Client: The target is a bacterial DUF1850 domain-containing protein.

Target sequence: MERLFIEVRRMRAVLCRYMMYMLIAASLLHTSCSSAETIEISNQITKEAYLSHIVKAGDILSFEWEHSFEHVLWKEFYRVTDEHTFKLFTIAVQGFGAGIPAEMDCTYRYEDGFIYMENIEGSVFKEFNWIHSQTQLKQITLNDTVLIWGTELPQRAKIRLALQRSTSWLQKIP

Starting minibinder: MELEVEISLEPLDEDTVKVTLRYRDVDEDDEWVENPAIVKPPSKANLGLAILILMFHPGGGSYIEILE

Consultant: All the structures and binding outcomes we discuss are computed predictions, and none is a measurement.

Client: Is p.Leu52Tyr/p.Gly61Gln a gain-of-affinity change to the binder?

Consultant: No, predicted affinity is about the same. The first helix gains an aromatic ring and a loop gains a polar side chain, but neither version is placed reliably on the target. The starting design remains the parent, the best so far on which each step builds.

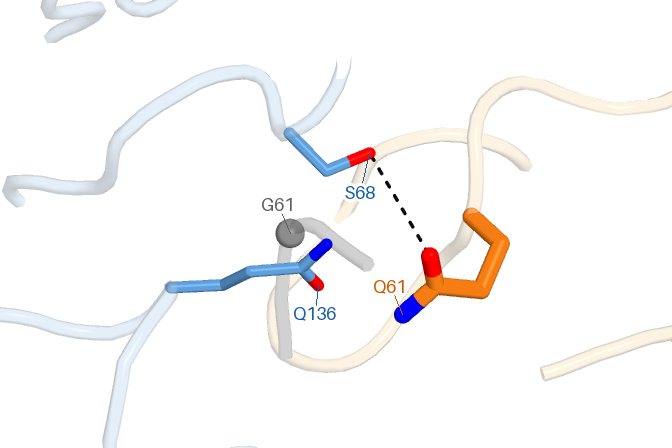
Binder change p.Gly61Gln near target Ser68 and Gln136, with the old binder overlaid on the new pose, the old residue gray, the new orange and the target's residues blue. The close-ups each come from a single predicted structure, whose polar contacts are dashed; some don't hold up in repeat predictions, and the text doesn't count them.

Client: Does p.Lys40Ser/p.Ile53Phe sacrifice binding strength?

Consultant: Yes, predicted strength falls. A loop loses a positive charge, and a branched side chain in the first helix becomes a larger ring. With no dependable pose before or after, contacts cannot explain the loss.

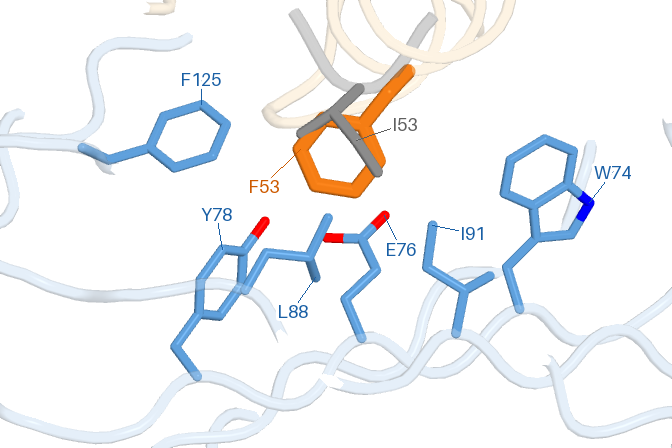
Binder change p.Ile53Phe among target Trp74, Glu76, Leu88, Ile91 and Phe125.

Client: If p.Ala50Val/p.Tyr63Phe were the only difference from the parent, would binding remain the same?

Consultant: Yes, it is expected to stay about level. This variant can be placed, but its Val50 only grazes target Ser123 and Phe125, and its Phe63 makes no lasting contact. Neither change is kept.

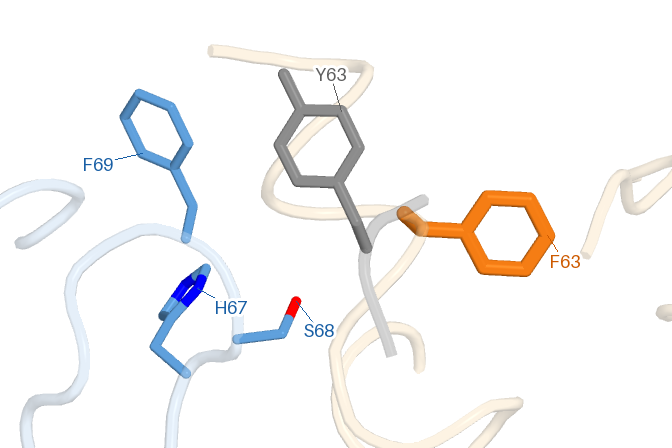
Binder change p.Tyr63Phe with target His67, Ser68 and Phe69.

Client: Does p.Tyr23Val/p.Asp30Glu gain affinity?

Consultant: No, it reduces predicted affinity. The binder's second strand loses a ring and its hydroxyl, while an acidic loop residue lengthens. Neither design docks convincingly, so the cause stays open.

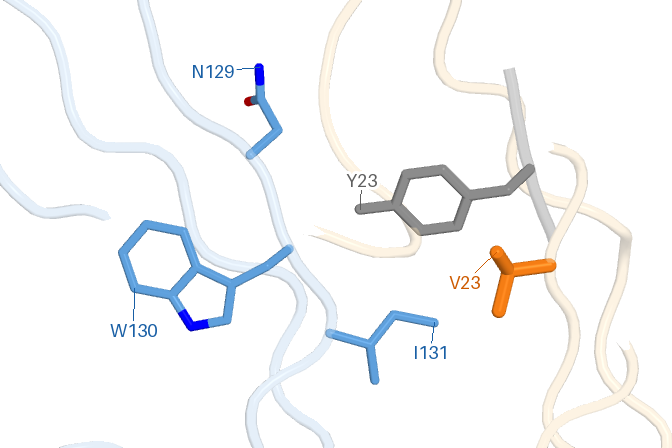
Binder change p.Tyr23Val beside target Asn129, Trp130 and Ile131.

Client: Does p.Leu49Lys/p.His57Lys cost binding strength?

Consultant: Yes, modelled strength drops. Both changes put lysine in the binder's first helix. Burying charge is costly, which might matter here, but there is no trustworthy pose to confirm it.

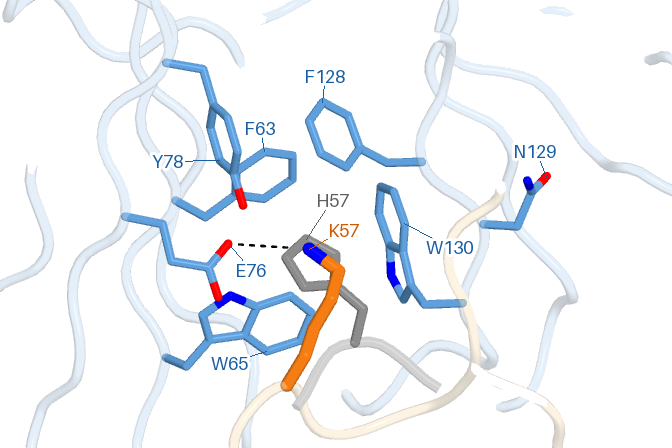
Binder change p.His57Lys among target Phe63, Trp65, Glu76, Phe128 and Trp130.

Client: With only p.Gly60Tyr/p.Gly61His, would binding remain the same?

Consultant: Yes, roughly, in the prediction. Two flexible loop glycines acquire rings, yet the binder's placement is still uncertain. The parent stays.

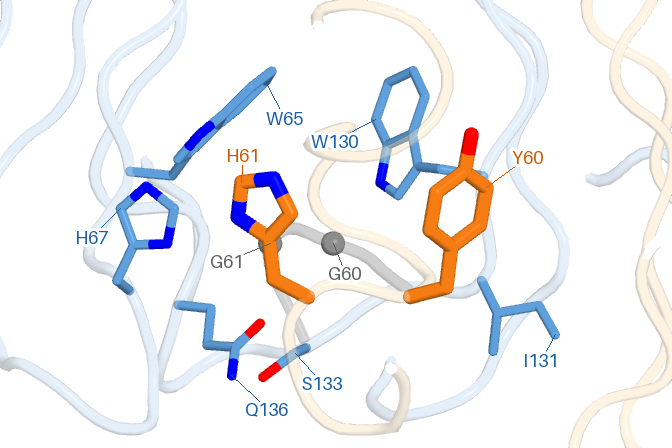
Binder changes p.Gly60Tyr/p.Gly61His near target Trp65, His67, Trp130 and Gln136.

Client: Is p.Ala37Ser/p.Ile38Leu a gain-of-affinity step?

Consultant: No, computed affinity is essentially unchanged. These modest changes to the third strand add a hydroxyl and move a branch point without settling the pose. We still build on the starting design.

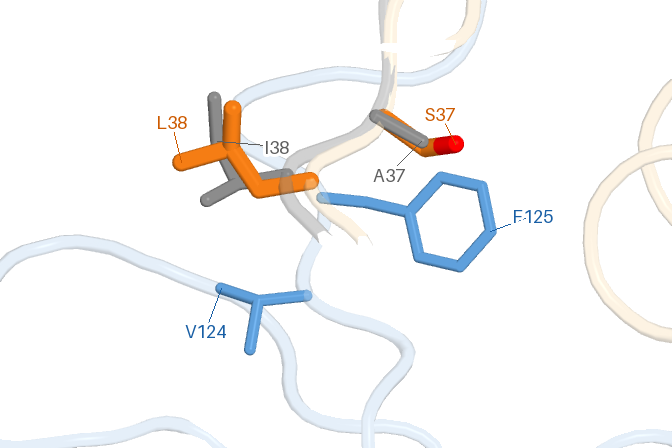
Binder changes p.Ala37Ser/p.Ile38Leu beside target Val124 and Phe125.

Client: Does p.Pro36Met/p.Ile64Pro sacrifice strength?

Consultant: No, predicted strength improves, and this becomes the parent. The binder now has a defined pose, with its Met36 brushing target Phe125 and Lys126, and its Pro64 brushing target His67 and Ser68. Such light contacts hardly explain the gain. Proline lacks a backbone NH and often disrupts strands, so removing it may help the third strand lie along the target. The new proline in the second helix could also contribute.

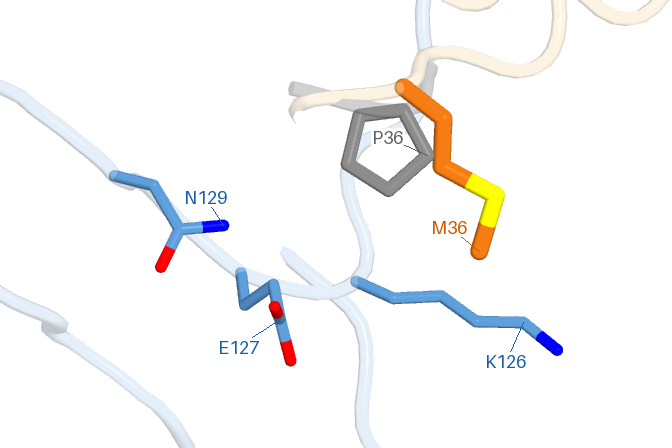
Binder change p.Pro36Met near target Lys126, Glu127 and Asn129.

Client: If p.Asp30Trp/p.Leu54Val were the only difference from this parent, would binding hold steady?

Consultant: No, it is predicted to decrease. Binder Asp30 forms salt bridges with target Arg156 and Lys158, and binder Leu54 rests against target Phe125. Tryptophan removes the charge, valine has less reach, and the pose becomes uncertain. Either change could be responsible.

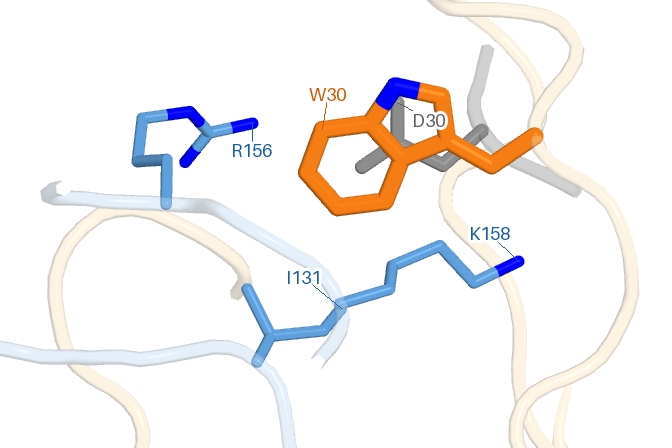
Binder change p.Asp30Trp with target Ile131, Arg156 and Lys158.

Client: Is p.Ala37Ile a gain-of-affinity substitution?

Consultant: No, it lowers predicted affinity. Binder Ala37 sits against target Phe125, and with isoleucine there the binder has no reliable placement. Since this change comes alone, the loss belongs to it. The space probably fits a methyl group better than a bulky branched chain.

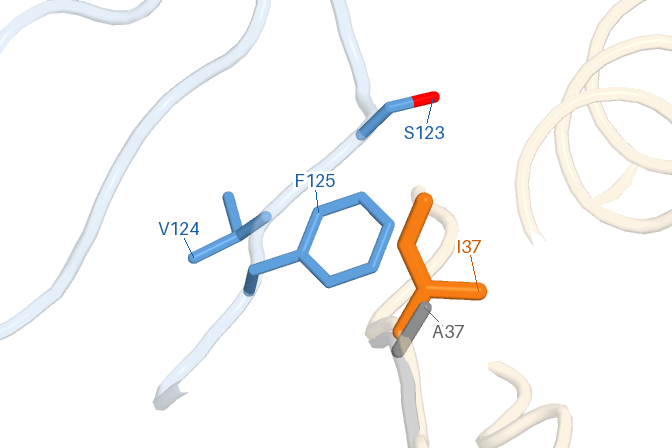
Binder change p.Ala37Ile beside target Ser123, Val124 and Phe125.

Client: Does p.Asn35Phe/p.Lys44Arg give up binding strength?

Consultant: Yes, the predicted loss is large, and the pose is no longer clear. In the parent, Asn35 lies against target Asn129 and hydrogen-bonds to its backbone, whereas binder Lys44 has no consistent partner. Phenylalanine's side chain cannot make that bond, so it is the likelier cause, though the step does not isolate it.

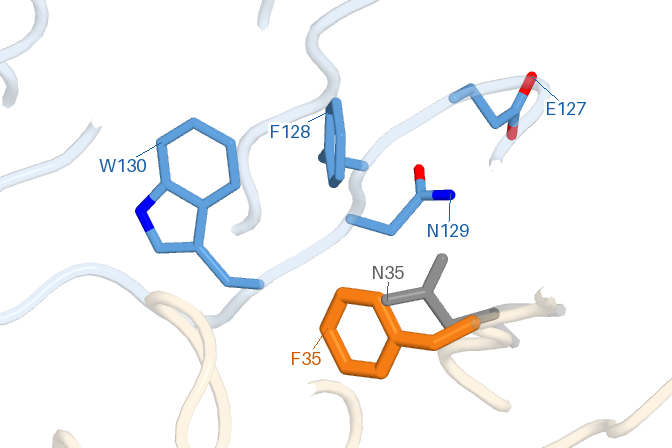
Binder change p.Asn35Phe near target Glu127, Phe128, Asn129 and Trp130.

Client: Would binding stay the same with just p.Ile38Tyr/p.Glu65Gly?

Consultant: Yes, modelled binding is about equal, so the parent stays. Binder residue 38 keeps its backbone hydrogen bond to the backbone of target Val124, which may explain its tolerance, and the tyrosine adds contact with target Lys126. Binder residue 65 holds no steady contact either way. Elsewhere, binder Tyr23 and Glu31 gain hydrogen bonds to target Asn129 and Lys158 respectively, while binder Asn35 loses its packing against that asparagine.

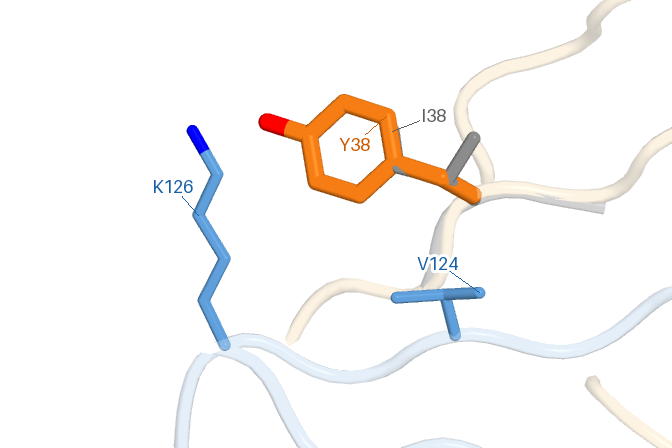
Binder change p.Ile38Tyr with target Val124 and Lys126.

Client: Does p.Gly59Phe raise affinity?

Consultant: Yes, predicted affinity improves, and the change is carried forward. Like the glycine, binder Phe59 only skims target Gln136. The new contacts arise elsewhere: binder Met1 meets target Ile131 and Arg156, and binder Val33 meets target Gln44. The benefit may be indirect, perhaps because replacing glycine steadies the first helix.

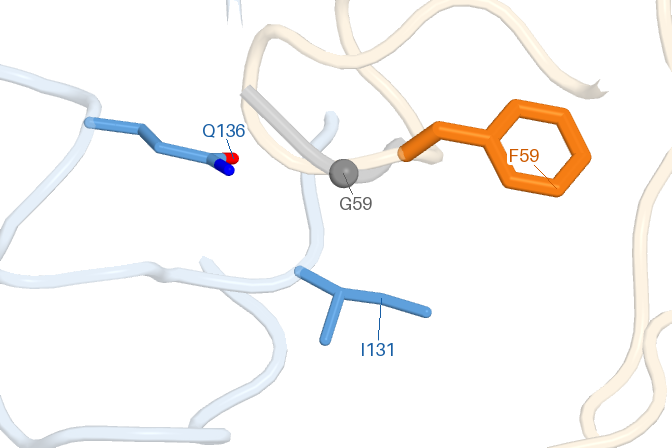
Binder change p.Gly59Phe near target Ile131 and Gln136.

Client: Does p.Phe56Val/p.His57Phe sacrifice binding strength?

Consultant: No, computed strength improves, giving a new parent. Binder Phe56 touches target Trp65 and Trp74, and valine keeps only the former at this step. Binder His57 contacts target Trp65, Glu76 and Phe128, with a hydrogen bond to the glutamate. Phenylalanine gives up that bond and nestles among target Phe63, Trp65, Phe128 and Trp130, while binder Ile53 picks up contact with target Glu76. This aromatic pocket plausibly prefers a nonpolar ring, although the smaller neighbour may help too.

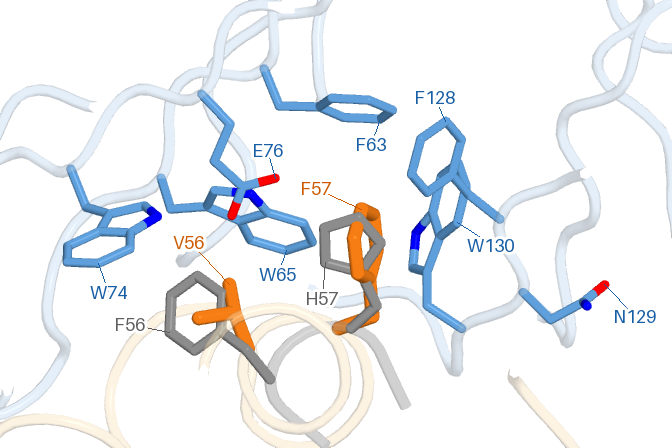
Binder changes p.Phe56Val/p.His57Phe among target Phe63, Trp65, Trp74, Phe128 and Trp130.

Client: If p.Val33Gln/p.Ile53Trp were the only difference, would binding remain the same?

Consultant: No, it is expected to fall sharply. Binder Val33 lies against target Gln44 and Asn129, and binder Ile53 against target Glu76 and Phe125, but the variant has no dependable pose. Tryptophan may be too big, which would fit the earlier loss involving p.Ile53Phe. Both rings come with a second change, however, so crowding remains an inference.

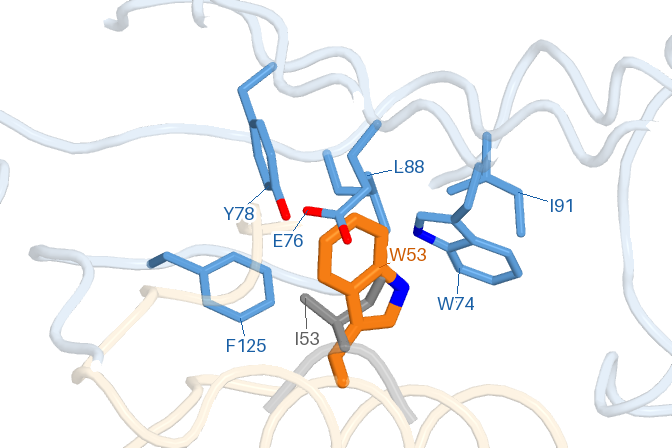
Binder change p.Ile53Trp, overlaid on the parent's pose, among target Glu76, Leu88, Ile91 and Phe125.

Client: Is p.Ser62Asp/p.Ile66Leu a gain-of-affinity step?

Consultant: Yes, modelled affinity improves, and both changes are kept. Binder Ser62 hydrogen-bonds to target Ser68 and Gln136. Aspartate concentrates on target Ser68, packing against it and bonding to both its backbone and its side chain, which may anchor the second helix. Binder residue 66 has no regular partner in either form, though an indirect effect is possible. Binder Val33 also gains contact with target Trp130 and Ile131, and binder Asn35 with target Phe128.

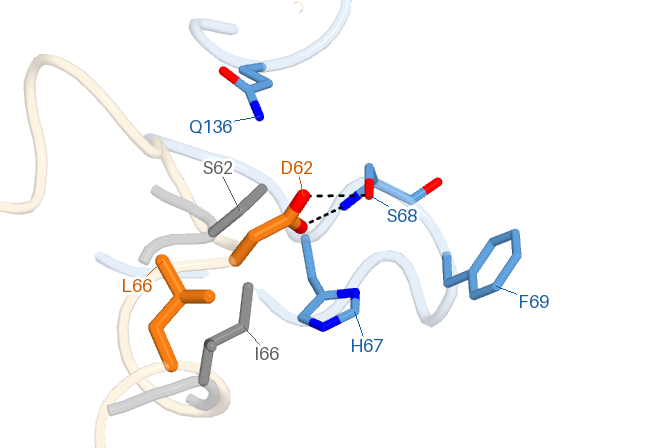
Binder changes p.Ser62Asp/p.Ile66Leu with target His67, Ser68, Phe69 and Gln136.

Client: Which design comes out best overall?

Consultant: The one carrying p.Pro36Met/p.Phe56Val/p.His57Phe/p.Gly59Phe/p.Ser62Asp/p.Ile64Pro/p.Ile66Leu. Its predicted binding is far better than the starting design's, and its interface is modelled with confidence.

Final sequence: MELEVEISLEPLDEDTVKVTLRYRDVDEDDEWVENMAIVKPPSKANLGLAILILMVFPFGGDYPELLE

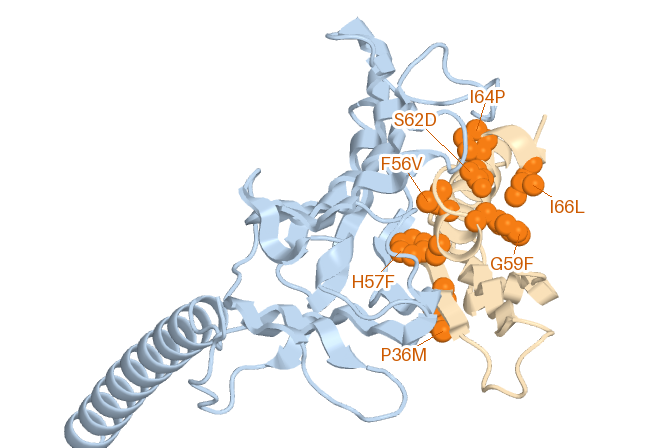
The whole final complex, with the target pale blue, the binder pale orange and the side chains that differ from the start as orange spheres.

Client: What does this target want from a binder?

Consultant: The predictions favor a nonpolar face on the first helix. Binder Phe57 occupies the aromatic pocket, with Val56 alongside against target Trp65 and Trp74. Binder Leu49 and Ile53 cover target Leu88 and Ile91, while binder Leu52 meets target Trp74 and binder Leu54 meets target Phe125.

They also favor a close-fitting third strand, with valine at 33 for packing, asparagine at 35 to bond with target Asn129, and a small alanine at 37. Binder positions 38 and 40 bond through their backbones to target Val124 and Gly122, and 38 appears to accept different side chains.

Around this core, acidic residues seem suitable. Binder Asp25 and Glu28 pair with target Arg156, binder Asp30 pairs with target Lys158, and binder Asp62 hydrogen-bonds to target Ser68.

In the binder, the predictions argue most directly against a bulky branched residue at 37 and for phenylalanine over glycine at 59. Less certainly, because those changes come in pairs, they discourage proline at 36, aromatic rings at 35 or 53, lysine at 49 or 57, and losing the charge at 30.